Biochemist: The target is a DUF1795 domain-containing protein from a Chloroflexota bacterium.

Its sequence is: MASTAVAATVCEFFGTRFVPFAGWRVEEHSEVGEPISRVSLDGYVGTHHVLVSIIPRELRTSVAPTPSAQAAAYFSSLRAGMTDWTDVSVGQFDAPGRSYPVAFGQRLVKGSLPLFDTEQHDTVLLVFPNDFPAGRYFYVFFWTDIHFVGERPNNLGELRILLDSFEVRSPPVVGAASRGCT

The starting minibinder is: MKEKIEDLSEEELDFAIEFISDFLFSFEYKLKRSINDKDFSTIFIIINEIKQLIKIIDDIKSQKKKLKKKR

In silico complex, binder last:
């Protein structure tokens, strides 16, 4: 018996366990013959198609010695060609047994298309595991959501639920334990 | 806080390329999904964002060439 079941409820990538939303797709990305280097999650919240990218990174200490400096450097680069990014530090997110520093930026882009008024809401989070040197290891989360004007963007509550599921067990680097989803 | 590409150091420019490329990959994936799902409104928005990201990358590469010439 074979089926294309959407059953992934617990995933482990980059030394971290987390729970994607029910029914969402999980796609691993790697160069041929290389360890998984990023994961894409996508699915729907209501009528919104939402994408989350999870990318392990190591800090370049000359650029970003602190979470705030890291966020500023990232968002400065985005502002070079994209409008309305804000540098907002949330402070932390809670996970089982831990609380992690988080810095994030957000933008809202209004669009007008034939038959639709839509908006794109982008959120970038930098998540710094407390048990590792501050600012040395982090995740980049890209949360993108396109929705009709007037609908609530789906980037704070749902993103928080996903982040609350995170259990970081080792430094988040390419090659850290990545057993996939079960 | 630097707001212009010409004010960034070579290391900051390398950092920016890495980050912008990560974002570009994410939008390219969403474009693929949107085409597969025939999500017309998303396709148009995402194409415009991809164009902006490519331009940013090109501008950063151009600035890096300027900095190397000054050496």
């Amino acid at each position: 018996m074979a089926s294309t079941a959407v059953a992934a409820t617990v995933c482990e990538f980059f030394g971290t366990r987390f729970v994607p939303f029910a029914g969402w797709r999980v796609e691993e990305h790697s160069e041929v013959g290389e360890p998984i280097s990023r994961v894409s999650l996508d699915g729907y919240v209501g009528t919104h198609h939402v994408l989350v990218s999870i990318i392990p990174r190591e800090l370049r200490t000359s650029v970003a010695p602190t979470p705030s400096a890291q966020a500023a450097a990232y968002f400065s680069s985005l502002r070079a060609g994209m409008t309305d990014w804000t540098d907002v530090s949330v402070g932390q997110f809670d996970a089982p047994g831990r609380s992690y520093p988080v810095a994030f930026g957000q933008r809202l882009v209004k669009g007008s298309l034939p038959l639709f008024d839509t908006e794109q809401h982008d959120t970038v989070l930098l998540v710094f595991p407390n048990d590792f040197p501050a600012g040395r290891y982090f995740y980049v989360f890209f949360w993108t959501d396109i929705h009709f004007v007037g609908e609530r963007p789906n980037n704070l509550g749902e993103l928080r639920i996903l982040l609350d599921s995170f259990e970081v067990r080792s430094p988040p680097v390419v090659g850290a334990a990545s057993r996939g989803c079960t | 806080m630097k707001e212009k590409i010409e004010d960034l150091s070579e290391e900051e420019l390398d950092f920016a390329i890495e980050f912008i490329s990560d974002f570009l990959f994410s939008f390219e994936y969403k474009l693929k999904r949107s085409i597969n799902d025939k999500d017309f409104s998303t396709i148009f928005i995402i194409i415009n964002e991809i164009k902006q990201l490519i331009k940013i990358i090109d501008d950063i590469k151009s600035q890096k060439k300027k900095l190397k010439k000054k050496r």

Structural biologist: Every structure and binding effect discussed here is predicted by computation, not measured.

Biochemist: What comes of the first round, with E3→Q in the binder's opening loop and R33→Y in helix 1?

Structural biologist: The pair is predicted to be neutral, so the starting design remains the running best. Q3 hydrogen-bonds to target S76, which E3 only grazed. Y33 removes a positive charge beside target R25 and hydrogen-bonds to target E27, but gives up a salt bridge to target D42. These effects may cancel.

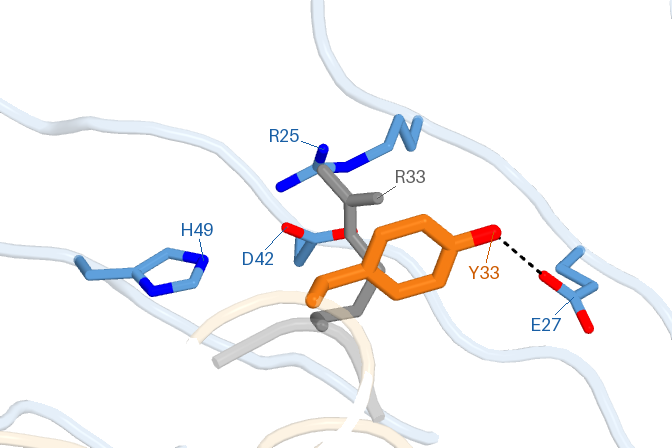
R33→Y, with the old side chain gray, the new one orange, and target R25, E27, D42 and H49 blue. Here and below, any dashes link polar atoms that lie close in one sampled model; only those that persist from model to model count as bonds in the text.

Biochemist: What about F15→D, in helix 1?

Structural biologist: It is predicted to be neutral and is dropped. The ring lay against target R60, V63, A73 and Y74. Aspartate keeps only R60, but forms a salt bridge with it, which may compensate for the lost hydrophobic contact.

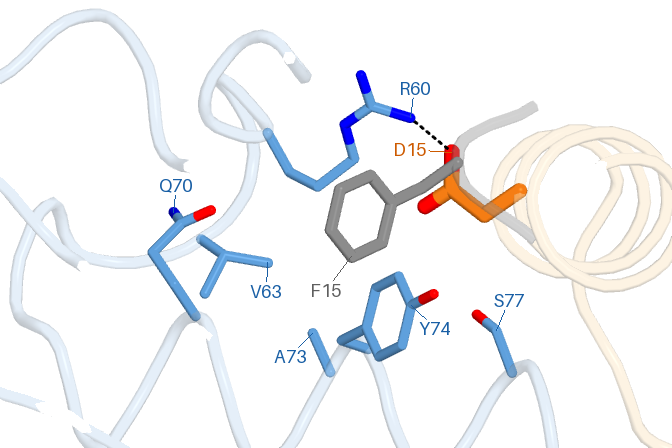
F15→D near target R60, V63, A73 and Y74.

Biochemist: And K30→L, further along that helix?

Structural biologist: That design is predicted to bind more tightly and becomes the running best. Lysine touched target H49 and L51 and hydrogen-bonded to target T144 and the H49 backbone. Leucine loses those bonds but still rests against H49 and L51. Burying a charge costs favorable interactions with water, so I infer that a nonpolar side chain fills this spot more cheaply.

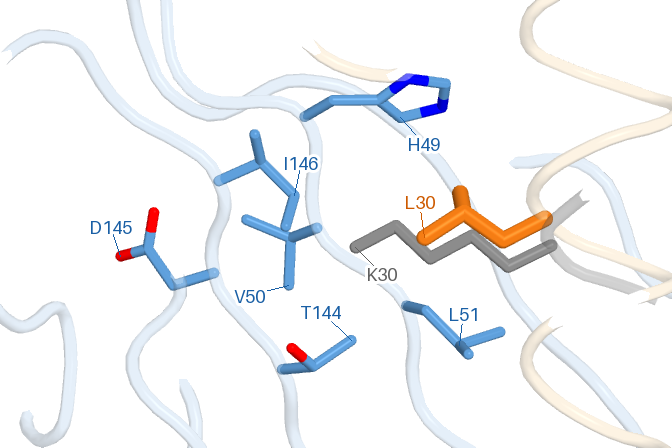
K30→L beside target H49, L51 and T144.

Biochemist: With L30 in place, how do I5→T in the opening loop and Y29→W in helix 1 fare?

Structural biologist: Together they are predicted to be neutral, and neither is kept. T5 sits more firmly against target A80. W29 covers target E27, S40, D42 and L51 as tyrosine did and adds H29, but loses the hydrogen bond to D42. Binder K32 also loses its salt bridge to target E27, perhaps offsetting the wider coverage.

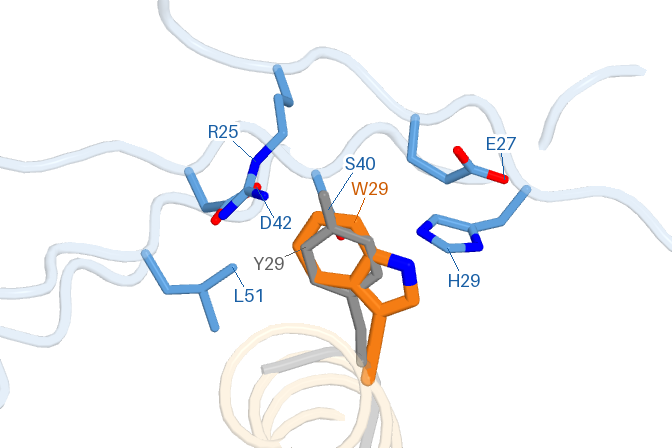
Y29→W among target E27, H29, S40, D42 and L51.

Biochemist: What does D22→E do, in the middle of helix 1?

Structural biologist: It is predicted to be deleterious, so D22 stays. Aspartate formed salt bridges with both target R38 and R57 while touching I55. Glutamate keeps I55, the R57 bridge and a backbone hydrogen bond to R38, but loses the R38 bridge. Since the charge is unchanged, the shorter side chain probably fits better between the arginines.

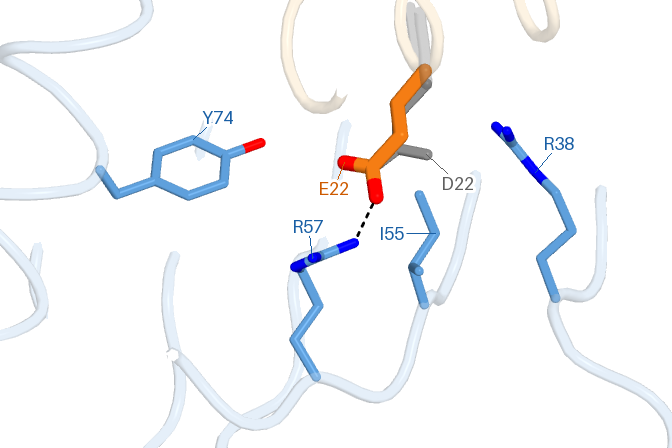
D22→E with target R38, I55 and R57.

Biochemist: How about R33→N?

Structural biologist: The prediction is neutral, leaving the running best as it is. Asparagine still touches target R25 and D42, hydrogen-bonds to D42 and removes the like charge beside R25. That repulsion apparently costs little overall.

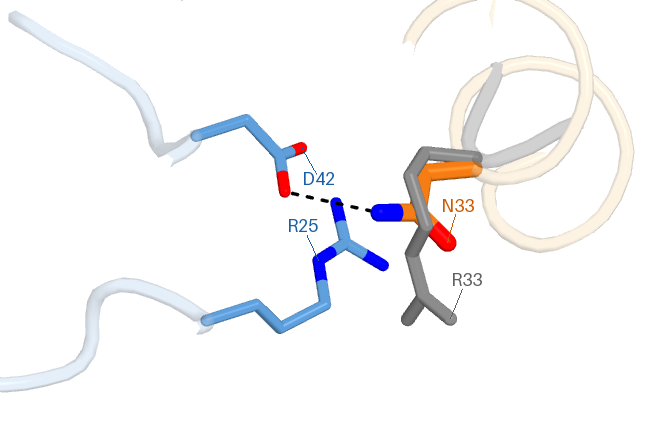
R33→N next to target R25 and D42.

Biochemist: The next round combines E11→F in helix 1 with L53→T in helix 2. What happens?

Structural biologist: The combination is predicted to be beneficial, and both changes join L30 in the running best. E11 had no stable partner in the preceding design, whereas F11 lies against target V63. T53 only brushes target M82, where leucine made firmer contact. The new hydrophobic contact at V63 is a plausible cause, but neither change appears alone, so neither can take the credit.

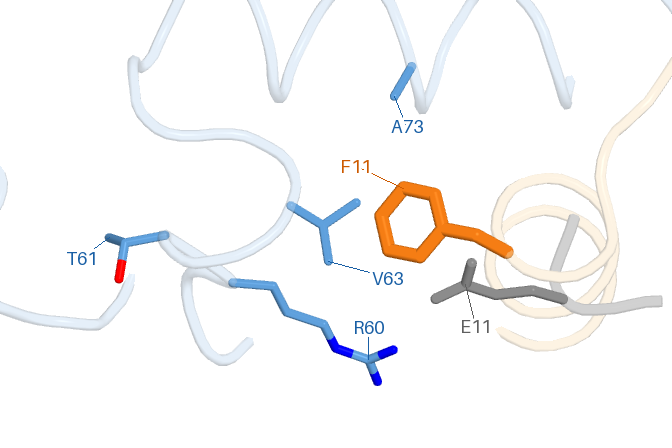
E11→F near target R60, T61, V63 and A73.

Biochemist: From that design, what is the effect of E49→K in helix 2?

Structural biologist: The variant is predicted to bind more weakly and is set aside. Glutamate formed a salt bridge with target R107; lysine loses it and touches target Q120 instead. Nearby, binder T42 and F44 lose contact with target I146 and F116, respectively. The charge pair may help hold this helix in place.

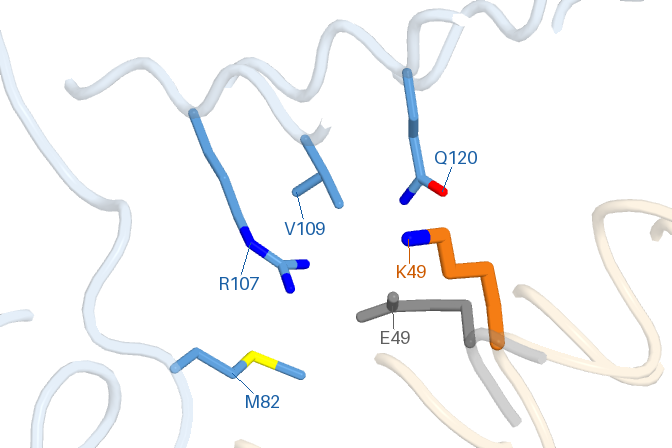
E49→K with target R107, V109 and Q120.

Biochemist: And F19→R with D22→Y, both in helix 1?

Structural biologist: They are predicted to be strongly deleterious and are discarded. Before, F19 rested on target Y74 and D22 bridged target R38 and R57. The variant cannot be placed reliably on the target, so its contacts are unknown. Removing an acid and adding a positive charge near those arginines is probably unfavorable, and tyrosine may crowd the site, but the two changes cannot be separated.

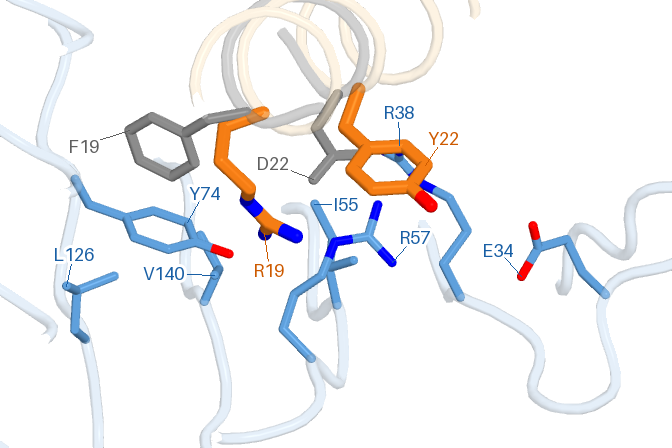
F19→R and D22→Y, with the variant laid onto the earlier design's pose, near target R38, I55, R57 and Y74.

Biochemist: What do F15→I and R33→H give?

Structural biologist: A neutral prediction, so neither carries forward. I15 touches target R60, as the ring does in the running best. H33 stays against target R25 and D42, exchanging the D42 salt bridge for a hydrogen bond to R25, which may be an even trade.

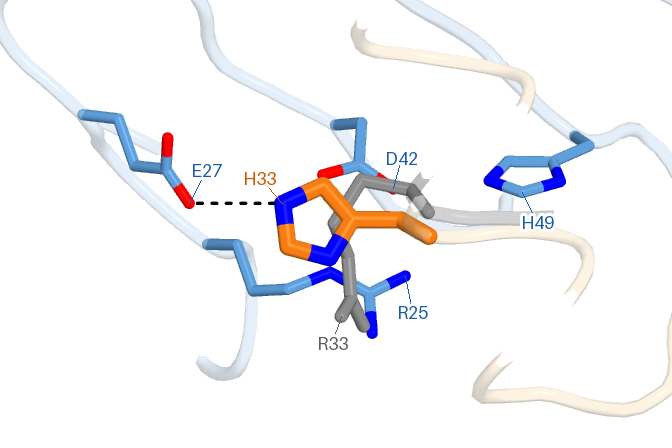
R33→H beside target R25, E27, D42 and H49.

Biochemist: In helix 2, what about F40→I with Q52→K?

Structural biologist: These are predicted to be neutral and are not adopted. Neither original residue had a lasting contact with the target. I40 reaches target F116 and K52 skims target V109, but such peripheral contacts seem to add little.

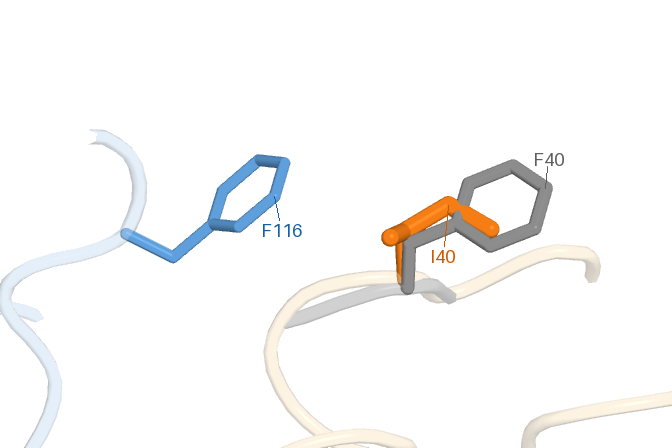
F40→I with target F116.

Biochemist: What does F15→I do alone?

Structural biologist: It is predicted to be neutral, and F15 stays. Either side chain lies against target R60, suggesting that this contact does not require an aromatic ring.

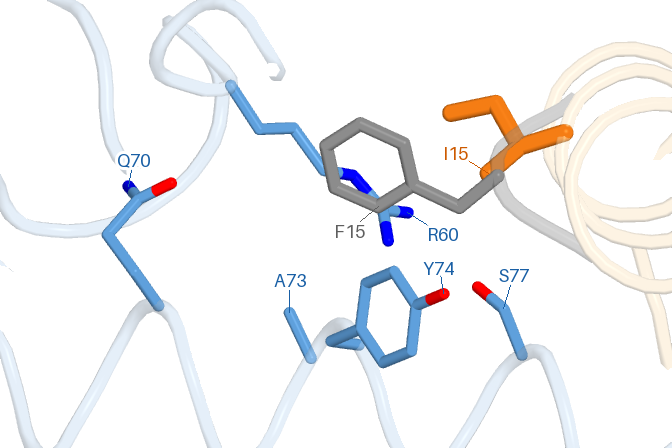
F15→I near target R60, A73 and Y74.

Biochemist: And I56→V, further down helix 2?

Structural biologist: Predicted binding is about the same, so the running best holds. Valine is one carbon smaller but meets target G81 just as isoleucine did, so the extra carbon appears dispensable.

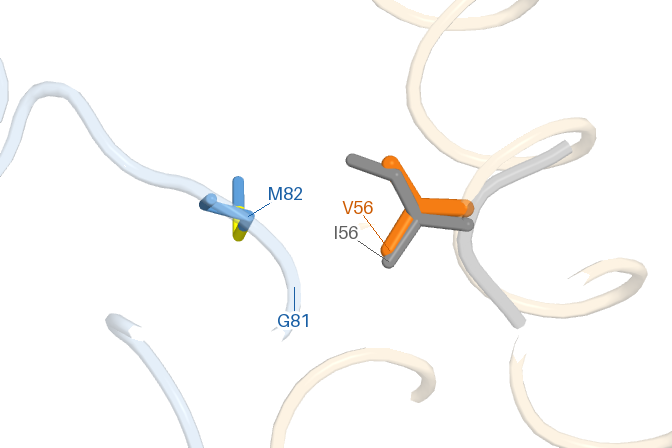
I56→V beside target G81 and M82.

Biochemist: How does I56→R fare alongside F25→Q in helix 1?

Structural biologist: This round is predicted to be neutral, and both are left behind. F25 lay against target H29 and R38; glutamine loses H29 but hydrogen-bonds to R38. R56 keeps contact with target G81, hydrogen-bonds to its backbone and reaches target M82, yet brings a positive charge close to target R107. Each position seems to pay for what it gains.

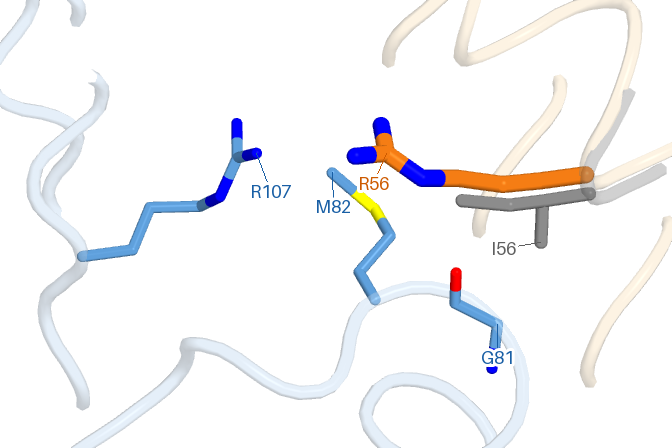
I56→R with target G81, M82 and R107.

Biochemist: Back in the opening loop, what follows from E3→D and I5→V?

Structural biologist: They are predicted to be neutral and are not retained. D3 loses the salt bridge that E3 makes to target R79 in the running best. V5 only grazes target A80, where isoleucine met both A80 and G81. Shortening both costs nothing evident, which suggests that this loop contributes little.

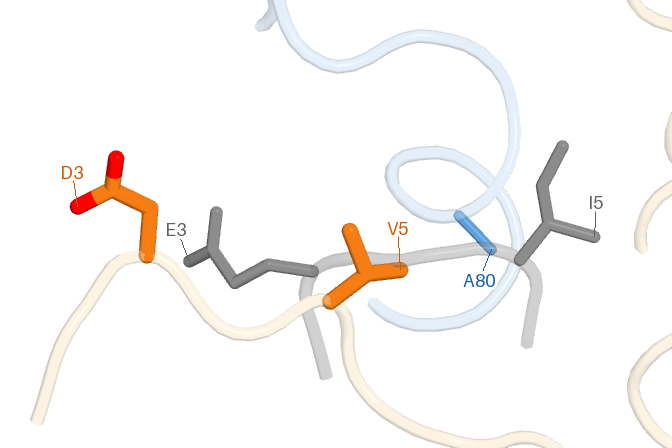
E3→D and I5→V near target A80, with the old binder laid onto the new pose.

Biochemist: What about E3→Y together with I45→Q in helix 2?

Structural biologist: The predicted effect is neutral, so the running best is unchanged. Y3 trades the salt bridge for surface contact with target S76 and R79. Q45 keeps isoleucine's contacts with target E119, Q120 and I146, loses G111, and hydrogen-bonds to target T118 and the V109 backbone. Those bonds may only repay the cost of taking an amide out of water.

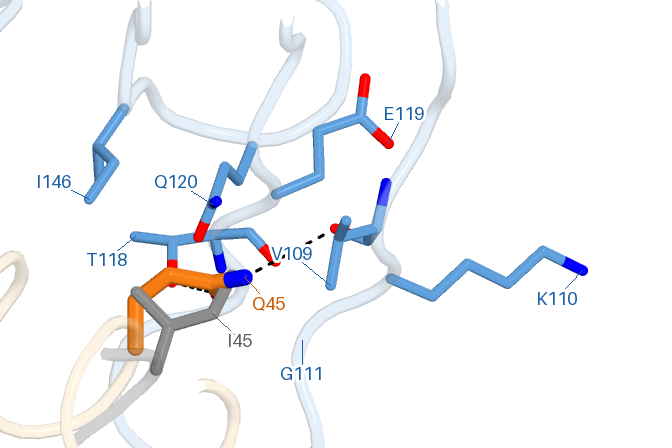
I45→Q among target V109, G111, T118, E119, Q120 and I146.

Biochemist: How does K2→E, in the opening loop, turn out?

Structural biologist: It is predicted to be neutral and is dropped. Lysine only brushed target S76, and glutamate finds no stable partner, so the charge here probably matters little to the interface.

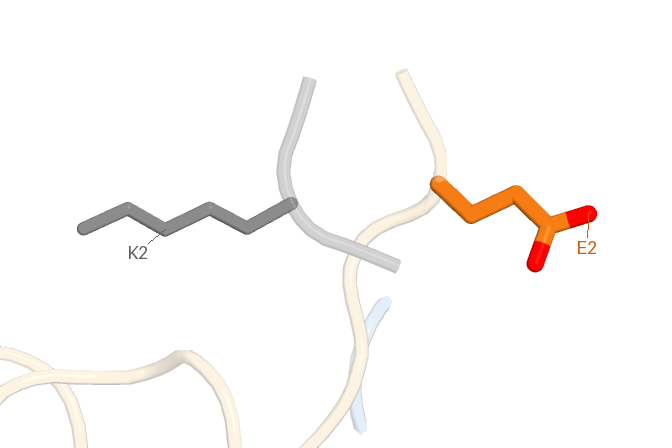
K2→E, with the old binder laid onto the new pose and no target residue close enough to draw.

Biochemist: And F15→W in helix 1 with F44→Y in helix 2?

Structural biologist: The pair is predicted to be neutral, and neither is taken up. W15 keeps target R60 and adds V63, while Y44 keeps target F116 and adds L113. The contacts do not explain why the extra coverage brings no gain.

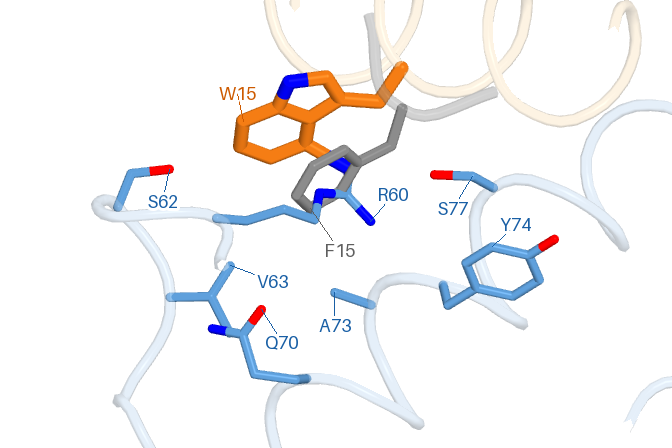
F15→W near target R60, V63, A73 and Y74.

Biochemist: Which design is best overall?

Structural biologist: The one carrying E11→F, K30→L and L53→T. It is predicted to bind more tightly than the start, and its interface is modelled with confidence.

Its sequence is: MKEKIEDLSEFELDFAIEFISDFLFSFEYLLKRSINDKDFSTIFIIINEIKQTIKIIDDIKSQKKKLKKKR

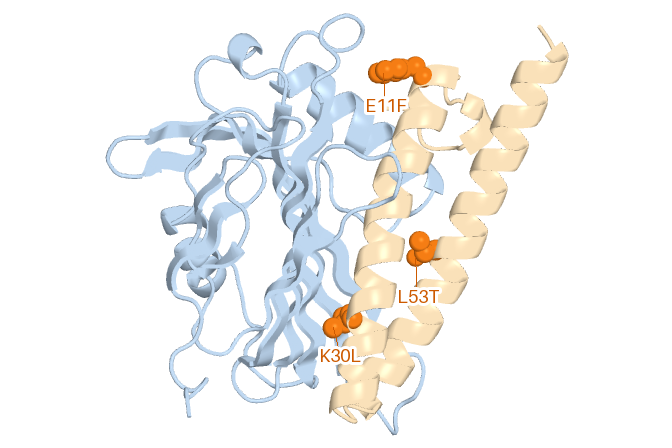
The whole final complex, with the target pale blue, the binder pale orange, and the side chains from E11→F, K30→L and L53→T as orange spheres.

Biochemist: What does this target want from a binder?

Structural biologist: The predictions favor well-placed acids facing its arginines, around a hydrophobic center. Binder position 22 prefers aspartate, which bridges target R38 and R57, and position 49 prefers glutamate to lysine opposite target R107. At position 30, leucine is favored over lysine against target H49 and L51. Phenylalanine at 11, beside target V63, is supported only together with threonine at 53.

In the modelled center, binder F19 meets target Y74, F23 sits among target L78, M82, W85, V124 and F142, and binder F27 also meets F142. Binder E18 pairs with target R57 and R60, and binder S26 hydrogen-bonds to target R38 and S53. None of these is changed alone, so their importance is inferred from the structure.

There is more freedom elsewhere. Binder position 15 accepts quite different side chains, as does 33, and the changes in the opening loop and at 56 make little predicted difference. Extra contacts there do not reliably help. The predictions argue against lengthening the acid at 22, reversing the charge at 49, returning lysine to 30 and, most strongly, combining arginine at 19 with tyrosine at 22.